The starting design is a nanobody that lies against a VRR-NUC domain-containing protein from Caudoviricetes, using its three CDR loops and part of its framework.

Target sequence: MSQPEARLGRQIRKALEERGAFIFKIHGGPTMMAGLPDLIGVWHGRFIAVEVKMPGNGPSKIQERVMDRIRQAGGRVVVAHSVPEALEVLRPRRD

Starting nanobody: EVQLVESGGRLVRTGGSLRLSCAASGFTISNALIGWFRQAPGKEREVVAAILVFEDRTWHADFVKGRFTISRDNAKNTVYLQMNSLKPEDTAVYYCAARNLGGPSRISTYWGQGTQVTVSS

Computed backbone of the complex, before any changes:
């Protein structure tokens, strides 16, 4: 993760926490799945996740596959290039 | 086969205590984000507490802070919810749920069947 992307990730985490989300930054590990979103957590009655990217960048194929599986399992995940985009993960709408 | 099995729910009086257990099989909790959720009749399901086991990080909802504590026992592959100072408004079905983050397994979310907690006045 680039330095500007890491700063954006910290800003996003802070904004989500201010709105009552419990958010973890994923650091990885030898047994952790590849392609996990940068931020995972819970908000109200659901699991949520945010993939942090700089403008102009998109998720890798592995990241896209993981995010699709999260959605299929009823979770909420967004790709965010800004704090406002990240906050979309907190919309009350069911998917 | 992945399973989460809750146990420990029962009828207790206001001010009482209970400990709920969530026994996991088919995956290791050490690589999971695990939460306790509750749903009262006619209400939306809400998170009560969560634990990221690998990093030993916990979170508790404000409405239970100071009264409920999430914990785990990795050797038993089990997560607990200690519930103290129970109130009638804590009456609900309590579910544990897990998001497995470990590979090479498929990422997914698993829900237990729930355990009924009833708090009488």
């Amino acid at each position: 993760m680039s330095q500007p992307e890491a700063r954006l990730g910290r800003q996003i985490r802070k904004a989500l926490e201010e709105r009552g989300a419990f958010i973890f930054k994923i650091h990885g590990g030898p047994t952790m799945m590849a392609g996990l979103p940068d931020l995972i957590g819970v908000w109200h009655g659901r699991f949520i996740a945010v993939e942090v990217k700089m403008p102009g960048n998109g998720p890798s194929k592995i990241q896209e596959r993981v995010m699709d599986r999260i959605r299929q399992a009823g979770g909420r995940v967004v790709v965010a290039h800004s704090v406002p985009e990240a906050l979309e993960v907190l919309r009350p709408r069911r998917d | 086969e992945v399973q989460l099995v809750e146990s420990g729910g029962r009828l207790v009086r206001t001010g009482g205590s209970l400990r709920l257990s969530c026994a996991a099989s088919g995956f290791t909790i050490s690589n999971a984000l695990i939460g306790w959720f509750r749903q009262a009749p006619g209400k939306e399901r809400e998170v009560v507490a969560a634990i990221l086991v690998f990093e030993d990080r916990t979170w508790h909802a404000d409405f239970v802070k100071g009264r409920f504590t999430i914990s785990r026992d990795n050797a038993k592959n089990t997560v607990y919810l200690q519930m103290n100072s129970l109130k009638p408004e804590d009456t609900a079905v309590y579910y544990c749920a897990a998001r497995n983050l470990g590979g090479p397994s498929r990422i997914s979310t698993y829900w237990g069947q729930g355990t009924q907690v009833t708090v009488s006045s």

Numbering runs sequentially along each chain, without an antibody scheme. CDR2 covers the target's strand residues Phe22 and Phe24, while CDR1, CDR3 and the framework converge on target Phe47. CDR3 also reaches a target loop at Met33 and Leu36 and a helix carrying Val66, Arg69 and Ile70.

Each candidate is made from the best design so far, called the reference, and ranked against it. All mutations are in the binder. The structures and changes in binding are computed predictions, not measurements.

R57S in CDR2 and P104L in CDR3 together are predicted to weaken binding greatly. In the reference, binder Arg57 rests on target Phe24, near the like charge of target Arg13, and binder Pro104 has no consistent partner. The candidate cannot be placed reliably on the target, so contacts offer no explanation and neither mutation can be blamed alone.

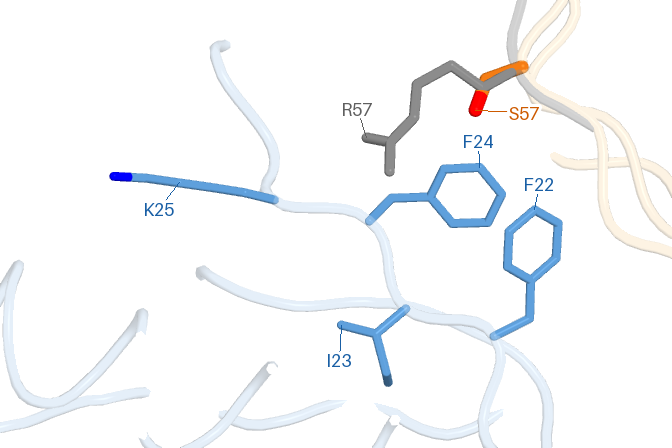
R57S overlaid on the reference pose, with the old side chain gray, the new one orange and target Phe22, Ile23, Phe24 and Lys25 blue. Only one of the repeated predictions is pictured each time, with dashes for its possible hydrogen bonds; only those that persist from model to model count as bonds in the text.

With L52R in CDR2 and L101V in CDR3, predicted affinity falls sharply. Binder Leu52 originally lies against target Phe24, while Leu101 touches target Met32, Leu36 and Ile40 and shares a backbone hydrogen bond with Met33. Adding charge to one hydrophobic contact and shortening another could both be costly, but no dependable pose emerges to check this.

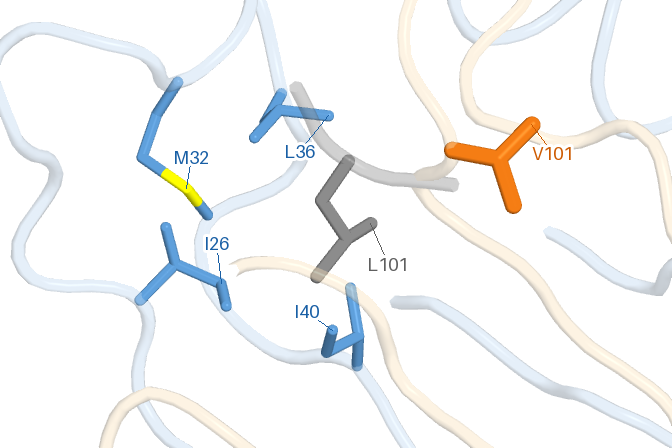
L101V overlaid on the reference pose, near target Ile26, Met32, Leu36 and Ile40.

The CDR3 pair R99L and P104L is predicted to strengthen binding greatly, and this candidate becomes the reference. Binder Leu99 keeps arginine's contact with target Phe47 without its charge. Leu104 reaches target Arg65, Val66 and Arg69, with a backbone hydrogen bond to the last, where proline had no steady contact.

The whole pose shifts: binder Glu55 gains a hydrogen bond to the backbone of target His27, while bonds from binder Asn31 to target Thr31 and binder Val47 to target His44 disappear. Better hydrophobic packing is a plausible cause, though this comparison cannot divide the credit.

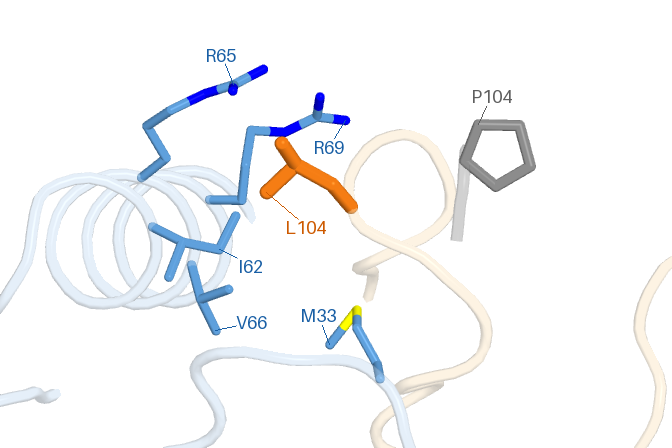
P104L beside target Arg65, Val66 and Arg69, with the old binder overlaid on the new pose.

W59D in CDR2 is predicted to improve binding and is carried into the reference. Like tryptophan, aspartate touches target Phe22 and Phe24, and it also brings a negative charge near target Glu17. These contacts do not explain the gain, although a bulky indole may fit awkwardly in the shifted pose.

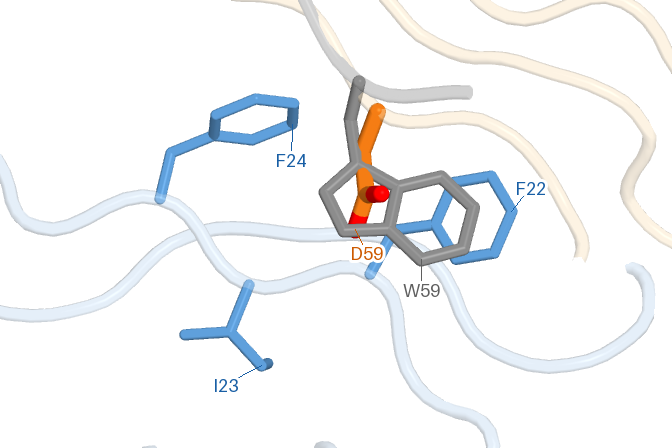
W59D with target Phe22, Ile23 and Phe24.

Predicted affinity falls with G103Y in CDR3. Glycine only grazes target Met33, whereas tyrosine lies against target Thr31 and Met32 and forms a backbone hydrogen bond with Thr31. Next door, however, binder Leu104 loses target Arg65 and Val66. The added ring may gain its loop contacts at the expense of the helix.

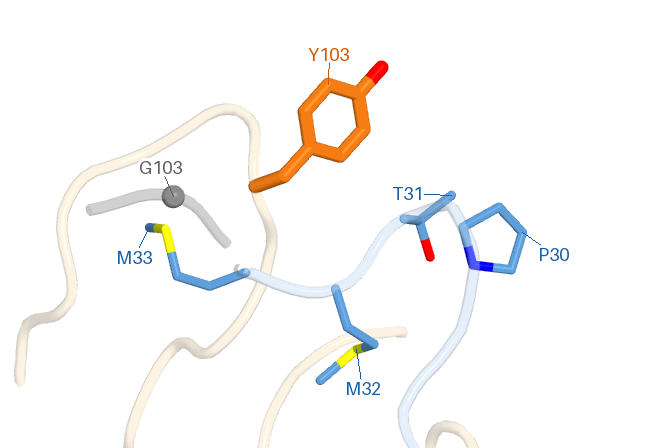
G103Y with target Pro30, Thr31, Met32 and Met33.

A50Y in CDR2 is predicted to impair binding. Alanine touches only target Phe24, and tyrosine extends to Val42 and Phe47 as well. Meanwhile binder Phe37 loses target Val42, suggesting that the new ring competes for space the framework already fills.

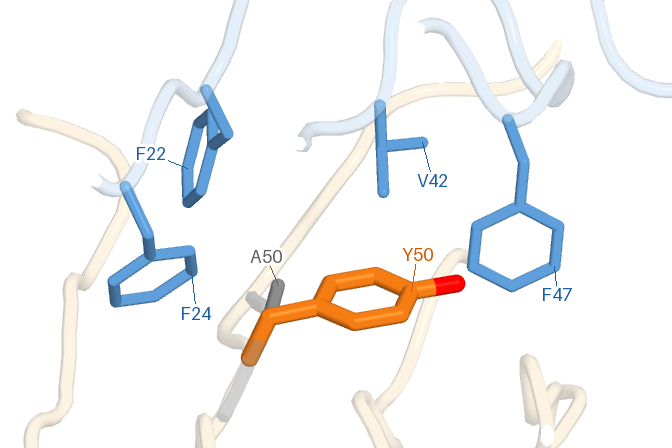
A50Y among target Phe22, Phe24, Val42 and Phe47.

For T109W in CDR3, predicted affinity falls steeply. Threonine sits against target Phe47 and Ala73 and hydrogen-bonds to the Ala73 backbone. Tryptophan retains only the Phe47 contact, and binder Ala97 loses its own contact with that ring. The site appears to suit a small side chain that can both pack and hydrogen-bond.

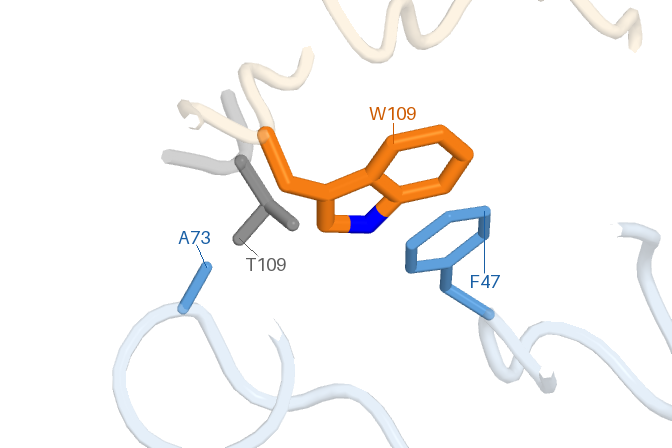
T109W with target Phe47 and Ala73.

F54W in CDR2 leaves predicted affinity about level, so the reference stands. Either ring lies against target Ile26 and Met32, although with tryptophan binder Glu55 loses its bond to target His27. There seems to be room for a larger aromatic here, but no reward for it.

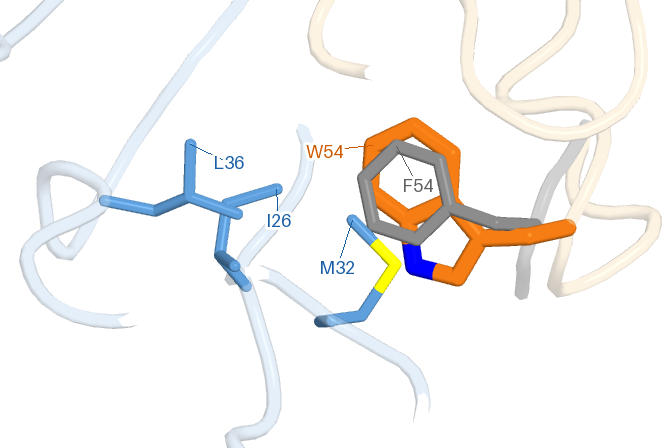
F54W with target Ile26, Met32 and Leu36.

Combining T58M in CDR2 with L101Y in CDR3 is predicted to weaken binding. Binder position 58 merely brushes target Phe24 either way. Tyr101 keeps leucine's contact with target Leu36 and adds Met32, but binder Phe54 loses that methionine, and hydrogen bonds to target His27 and Arg69 are lost. Crowding by tyrosine is plausible, though the two mutations are not separated.

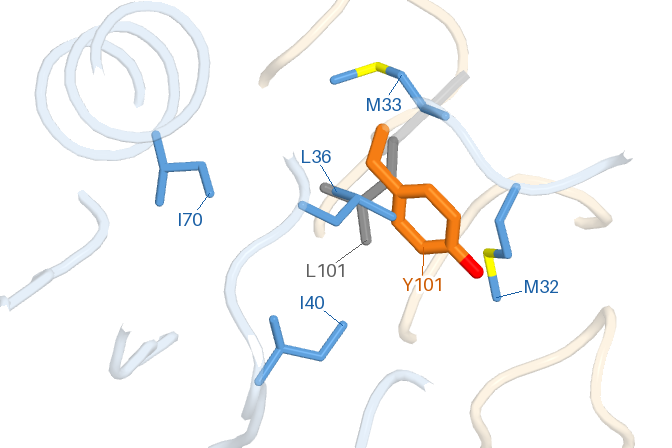
L101Y with target Met32, Met33, Leu36 and Ile40.

I107W in CDR3 is predicted to impair binding severely. Isoleucine fits between the target's loop residue Met33 and its helix residues Val66, Arg69 and Ile70. Tryptophan keeps these partners and adds target Leu36, yet binder Leu104 loses target Arg65 and Val66, and binder Asp59 loses target Phe24. An oversized side chain can apparently touch more while unseating other parts of the interface.

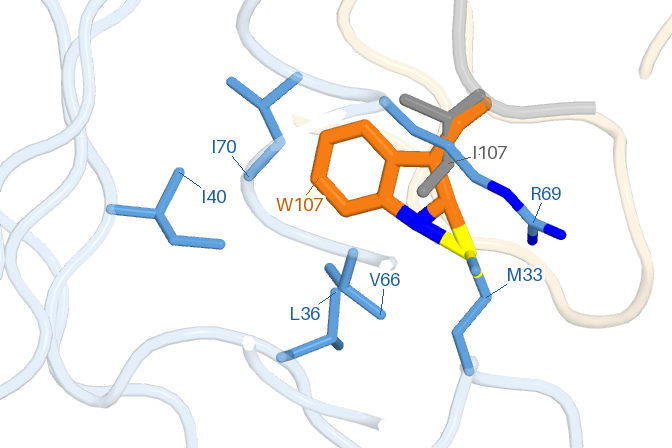
I107W among target Met33, Leu36, Val66, Arg69 and Ile70.

At the same position, I107A makes predicted affinity fall sharply. Alanine still meets target Met33, Arg69 and Ile70 but no longer reaches Val66, and binder Leu104 and Asp59 lose the same contacts as with tryptophan. Taken together, the two candidates suggest a pocket with a narrow size preference.

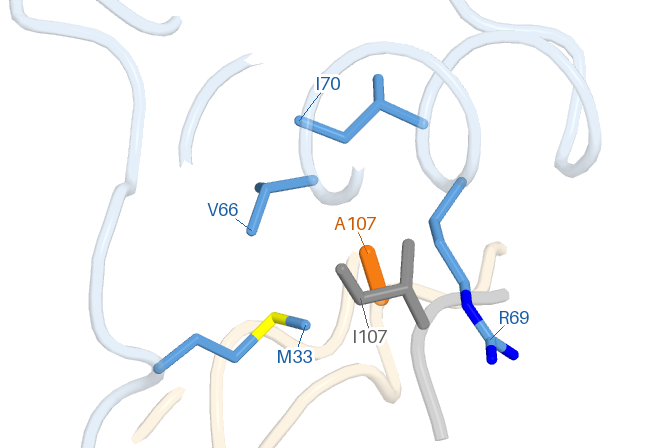
I107A with target Met33, Val66, Arg69 and Ile70.

R57S on its own leaves predicted binding essentially unchanged and is not kept. Serine still touches target Phe24. It gives up arginine's hydrogen bond to the backbone of target Lys25 but removes the like charge near Arg13, and these effects may cancel. Both mutations of the first candidate are thus tolerated in a later background, so their effects probably depend on context.

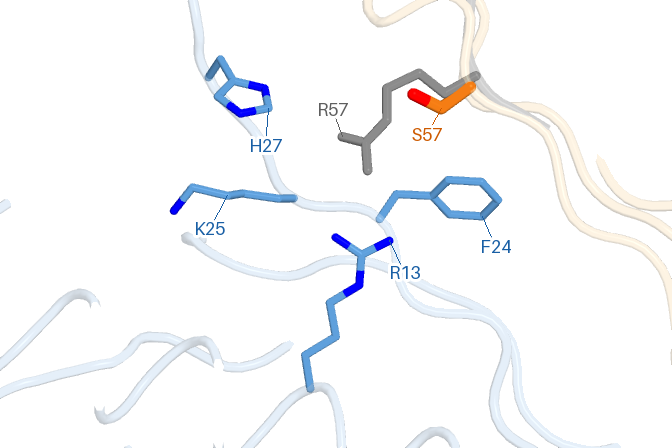
R57S with target Arg13, Phe24, Lys25 and His27.

With D59R and L104V together, predicted affinity holds roughly steady, and the reference is retained. Binder Arg59 keeps target Phe22 and Phe24, forms a salt bridge with Glu17 and bonds to the Ile23 backbone, though it approaches the positive Arg13. Binder Val104 touches target Met33 and Arg65 but lacks leucine's hold on Val66 and Arg69. A gain at one site may offset a loss at the other, or both may matter little.

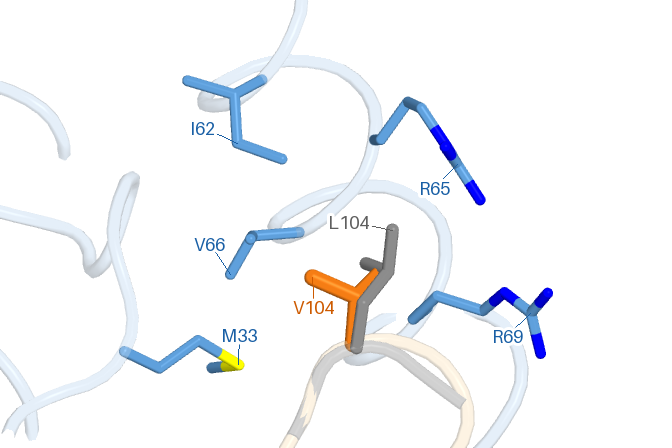
L104V with target Met33, Arg65, Val66 and Arg69.

I107V is predicted to weaken binding. Valine, only one carbon smaller than isoleucine, keeps target Met33, Arg69 and Ile70 but misses Val66. The penalty is milder than for alanine, consistent with valine filling more of the pocket and leaving the other contacts intact.

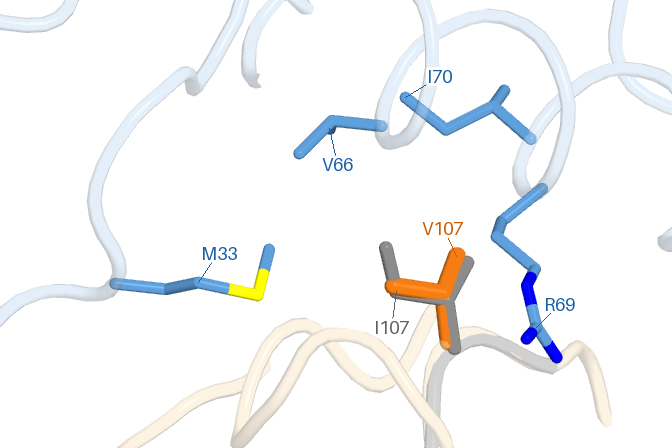
I107V with target Met33, Val66, Arg69 and Ile70.

Pairing R57S with S105G in CDR3 makes little difference to predicted affinity, and neither is carried forward. Binder Ser57 again keeps target Phe24 without the bond to Lys25. Gly105 loses serine's backbone hydrogen bond to target Arg69, while binder Leu99 and Leu101 pick up target Ile40. The lost bonds are either worth little or balanced by the new packing.

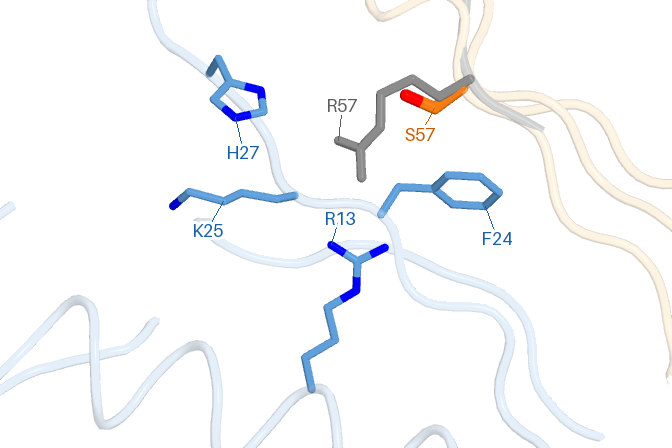
R57S beside target Arg13, Phe24, Lys25 and His27.

L99K is predicted to impair binding severely. Leucine lies against target Phe47, but with lysine the complex has no reliable arrangement to inspect. A likely reason is the cost of stripping water from a charged group at a hydrophobic surface. That also fits the earlier gain when arginine left this position, although that candidate carried another mutation too.

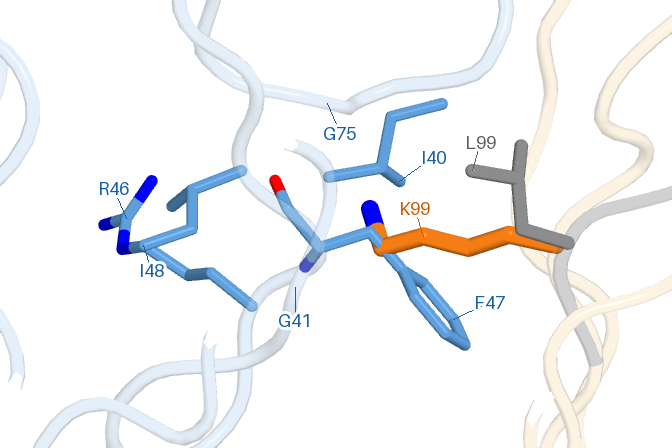
L99K overlaid on the reference pose, near target Ile40, Gly41 and Phe47.

Predicted affinity falls with L104P, which restores the starting residue. Proline touches only target Met33, giving up leucine's packing against Arg65, Val66 and Arg69 and the backbone hydrogen bond to Arg69. Because it isolates one half of the earlier pair, this candidate shows that binder Leu104 contributes in its own right, probably by engaging the helix.

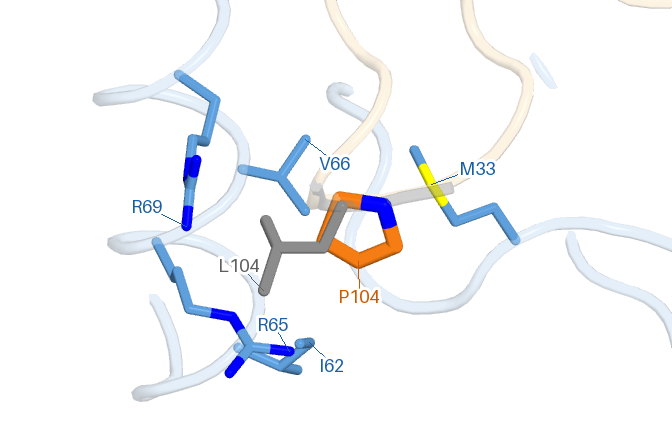
L104P with target Met33, Arg65, Val66 and Arg69.

E55L in CDR2 has no clear effect on predicted binding, and glutamate stays. Glutamate rests on target His27 and hydrogen-bonds to the backbone of His27 and Gly28, whereas leucine turns to target Met32. Binder Arg57 also loses its bond to target Lys25. Polar contacts compete with water, which may be why a hydrophobic alternative does about as well.

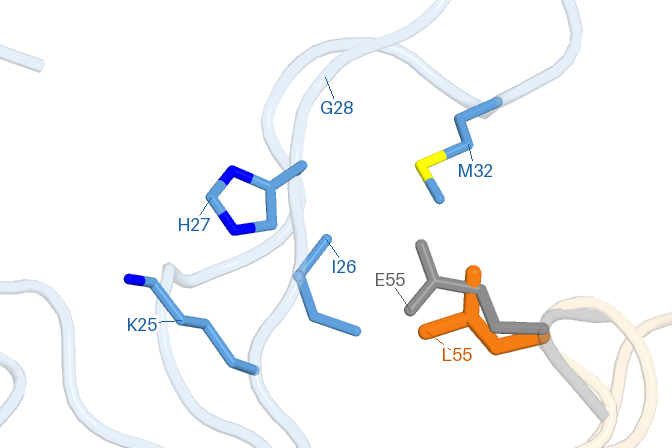
E55L with target Lys25, His27, Gly28 and Met32.

S105A with I107P is predicted to weaken binding. Binder Ala105 loses the backbone bond to target Arg69 and only skims Met33. Pro107 misses target Val66, and binder Leu104 slips from target Arg65 and Val66. The other results at position 107 make proline the likelier cause, but this pair does not isolate it.

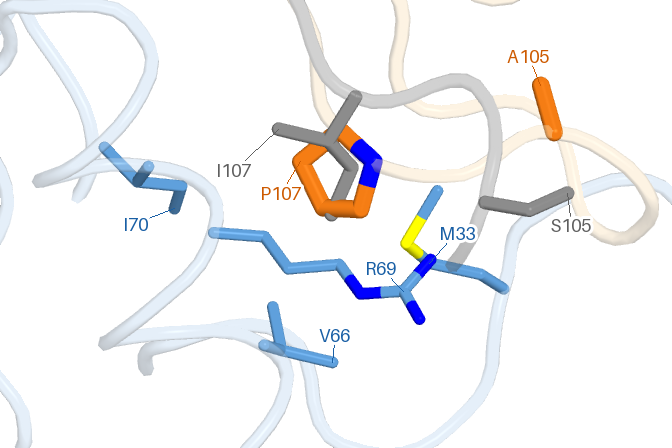
I107P and S105A with target Met33, Val66, Arg69 and Ile70.

The best design of the series carries W59D, R99L and P104L. It has a confidently modelled interface and a predicted affinity far above that of the start.

Its sequence is: EVQLVESGGRLVRTGGSLRLSCAASGFTISNALIGWFRQAPGKEREVVAAILVFEDRTDHADFVKGRFTISRDNAKNTVYLQMNSLKPEDTAVYYCAALNLGGLSRISTYWGQGTQVTVSS

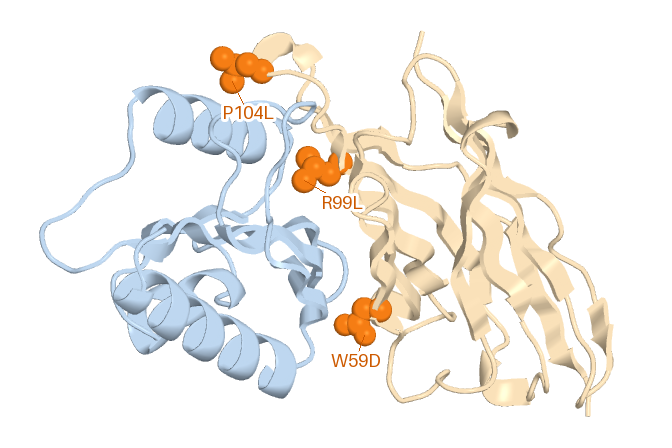
The final complex, with the target pale blue, the binder pale orange and side chains that differ from the start shown as orange spheres.

For this target, the predictions favor a CDR3 with closely fitted aliphatic side chains: leucine at 99 against target Phe47, leucine at 104 along the target helix, and isoleucine at 107 between target Met33 and Val66. Position 107 fares worse with both larger and smaller residues. Threonine at 109 supplies a compact contact and a hydrogen bond to target Ala73.

CDR2 covers target Phe22, Phe24 and Ile26 and allows more freedom. The alternatives tried at binder positions 54, 55 and 57 are about neutral, and aspartate is favored over tryptophan at 59. The predictions argue against positive charge at binder position 99 and large aromatics at 50, 103, 107 and 109, and possibly 101. At those sites, a big ring repeatedly comes with lost contacts elsewhere in the interface.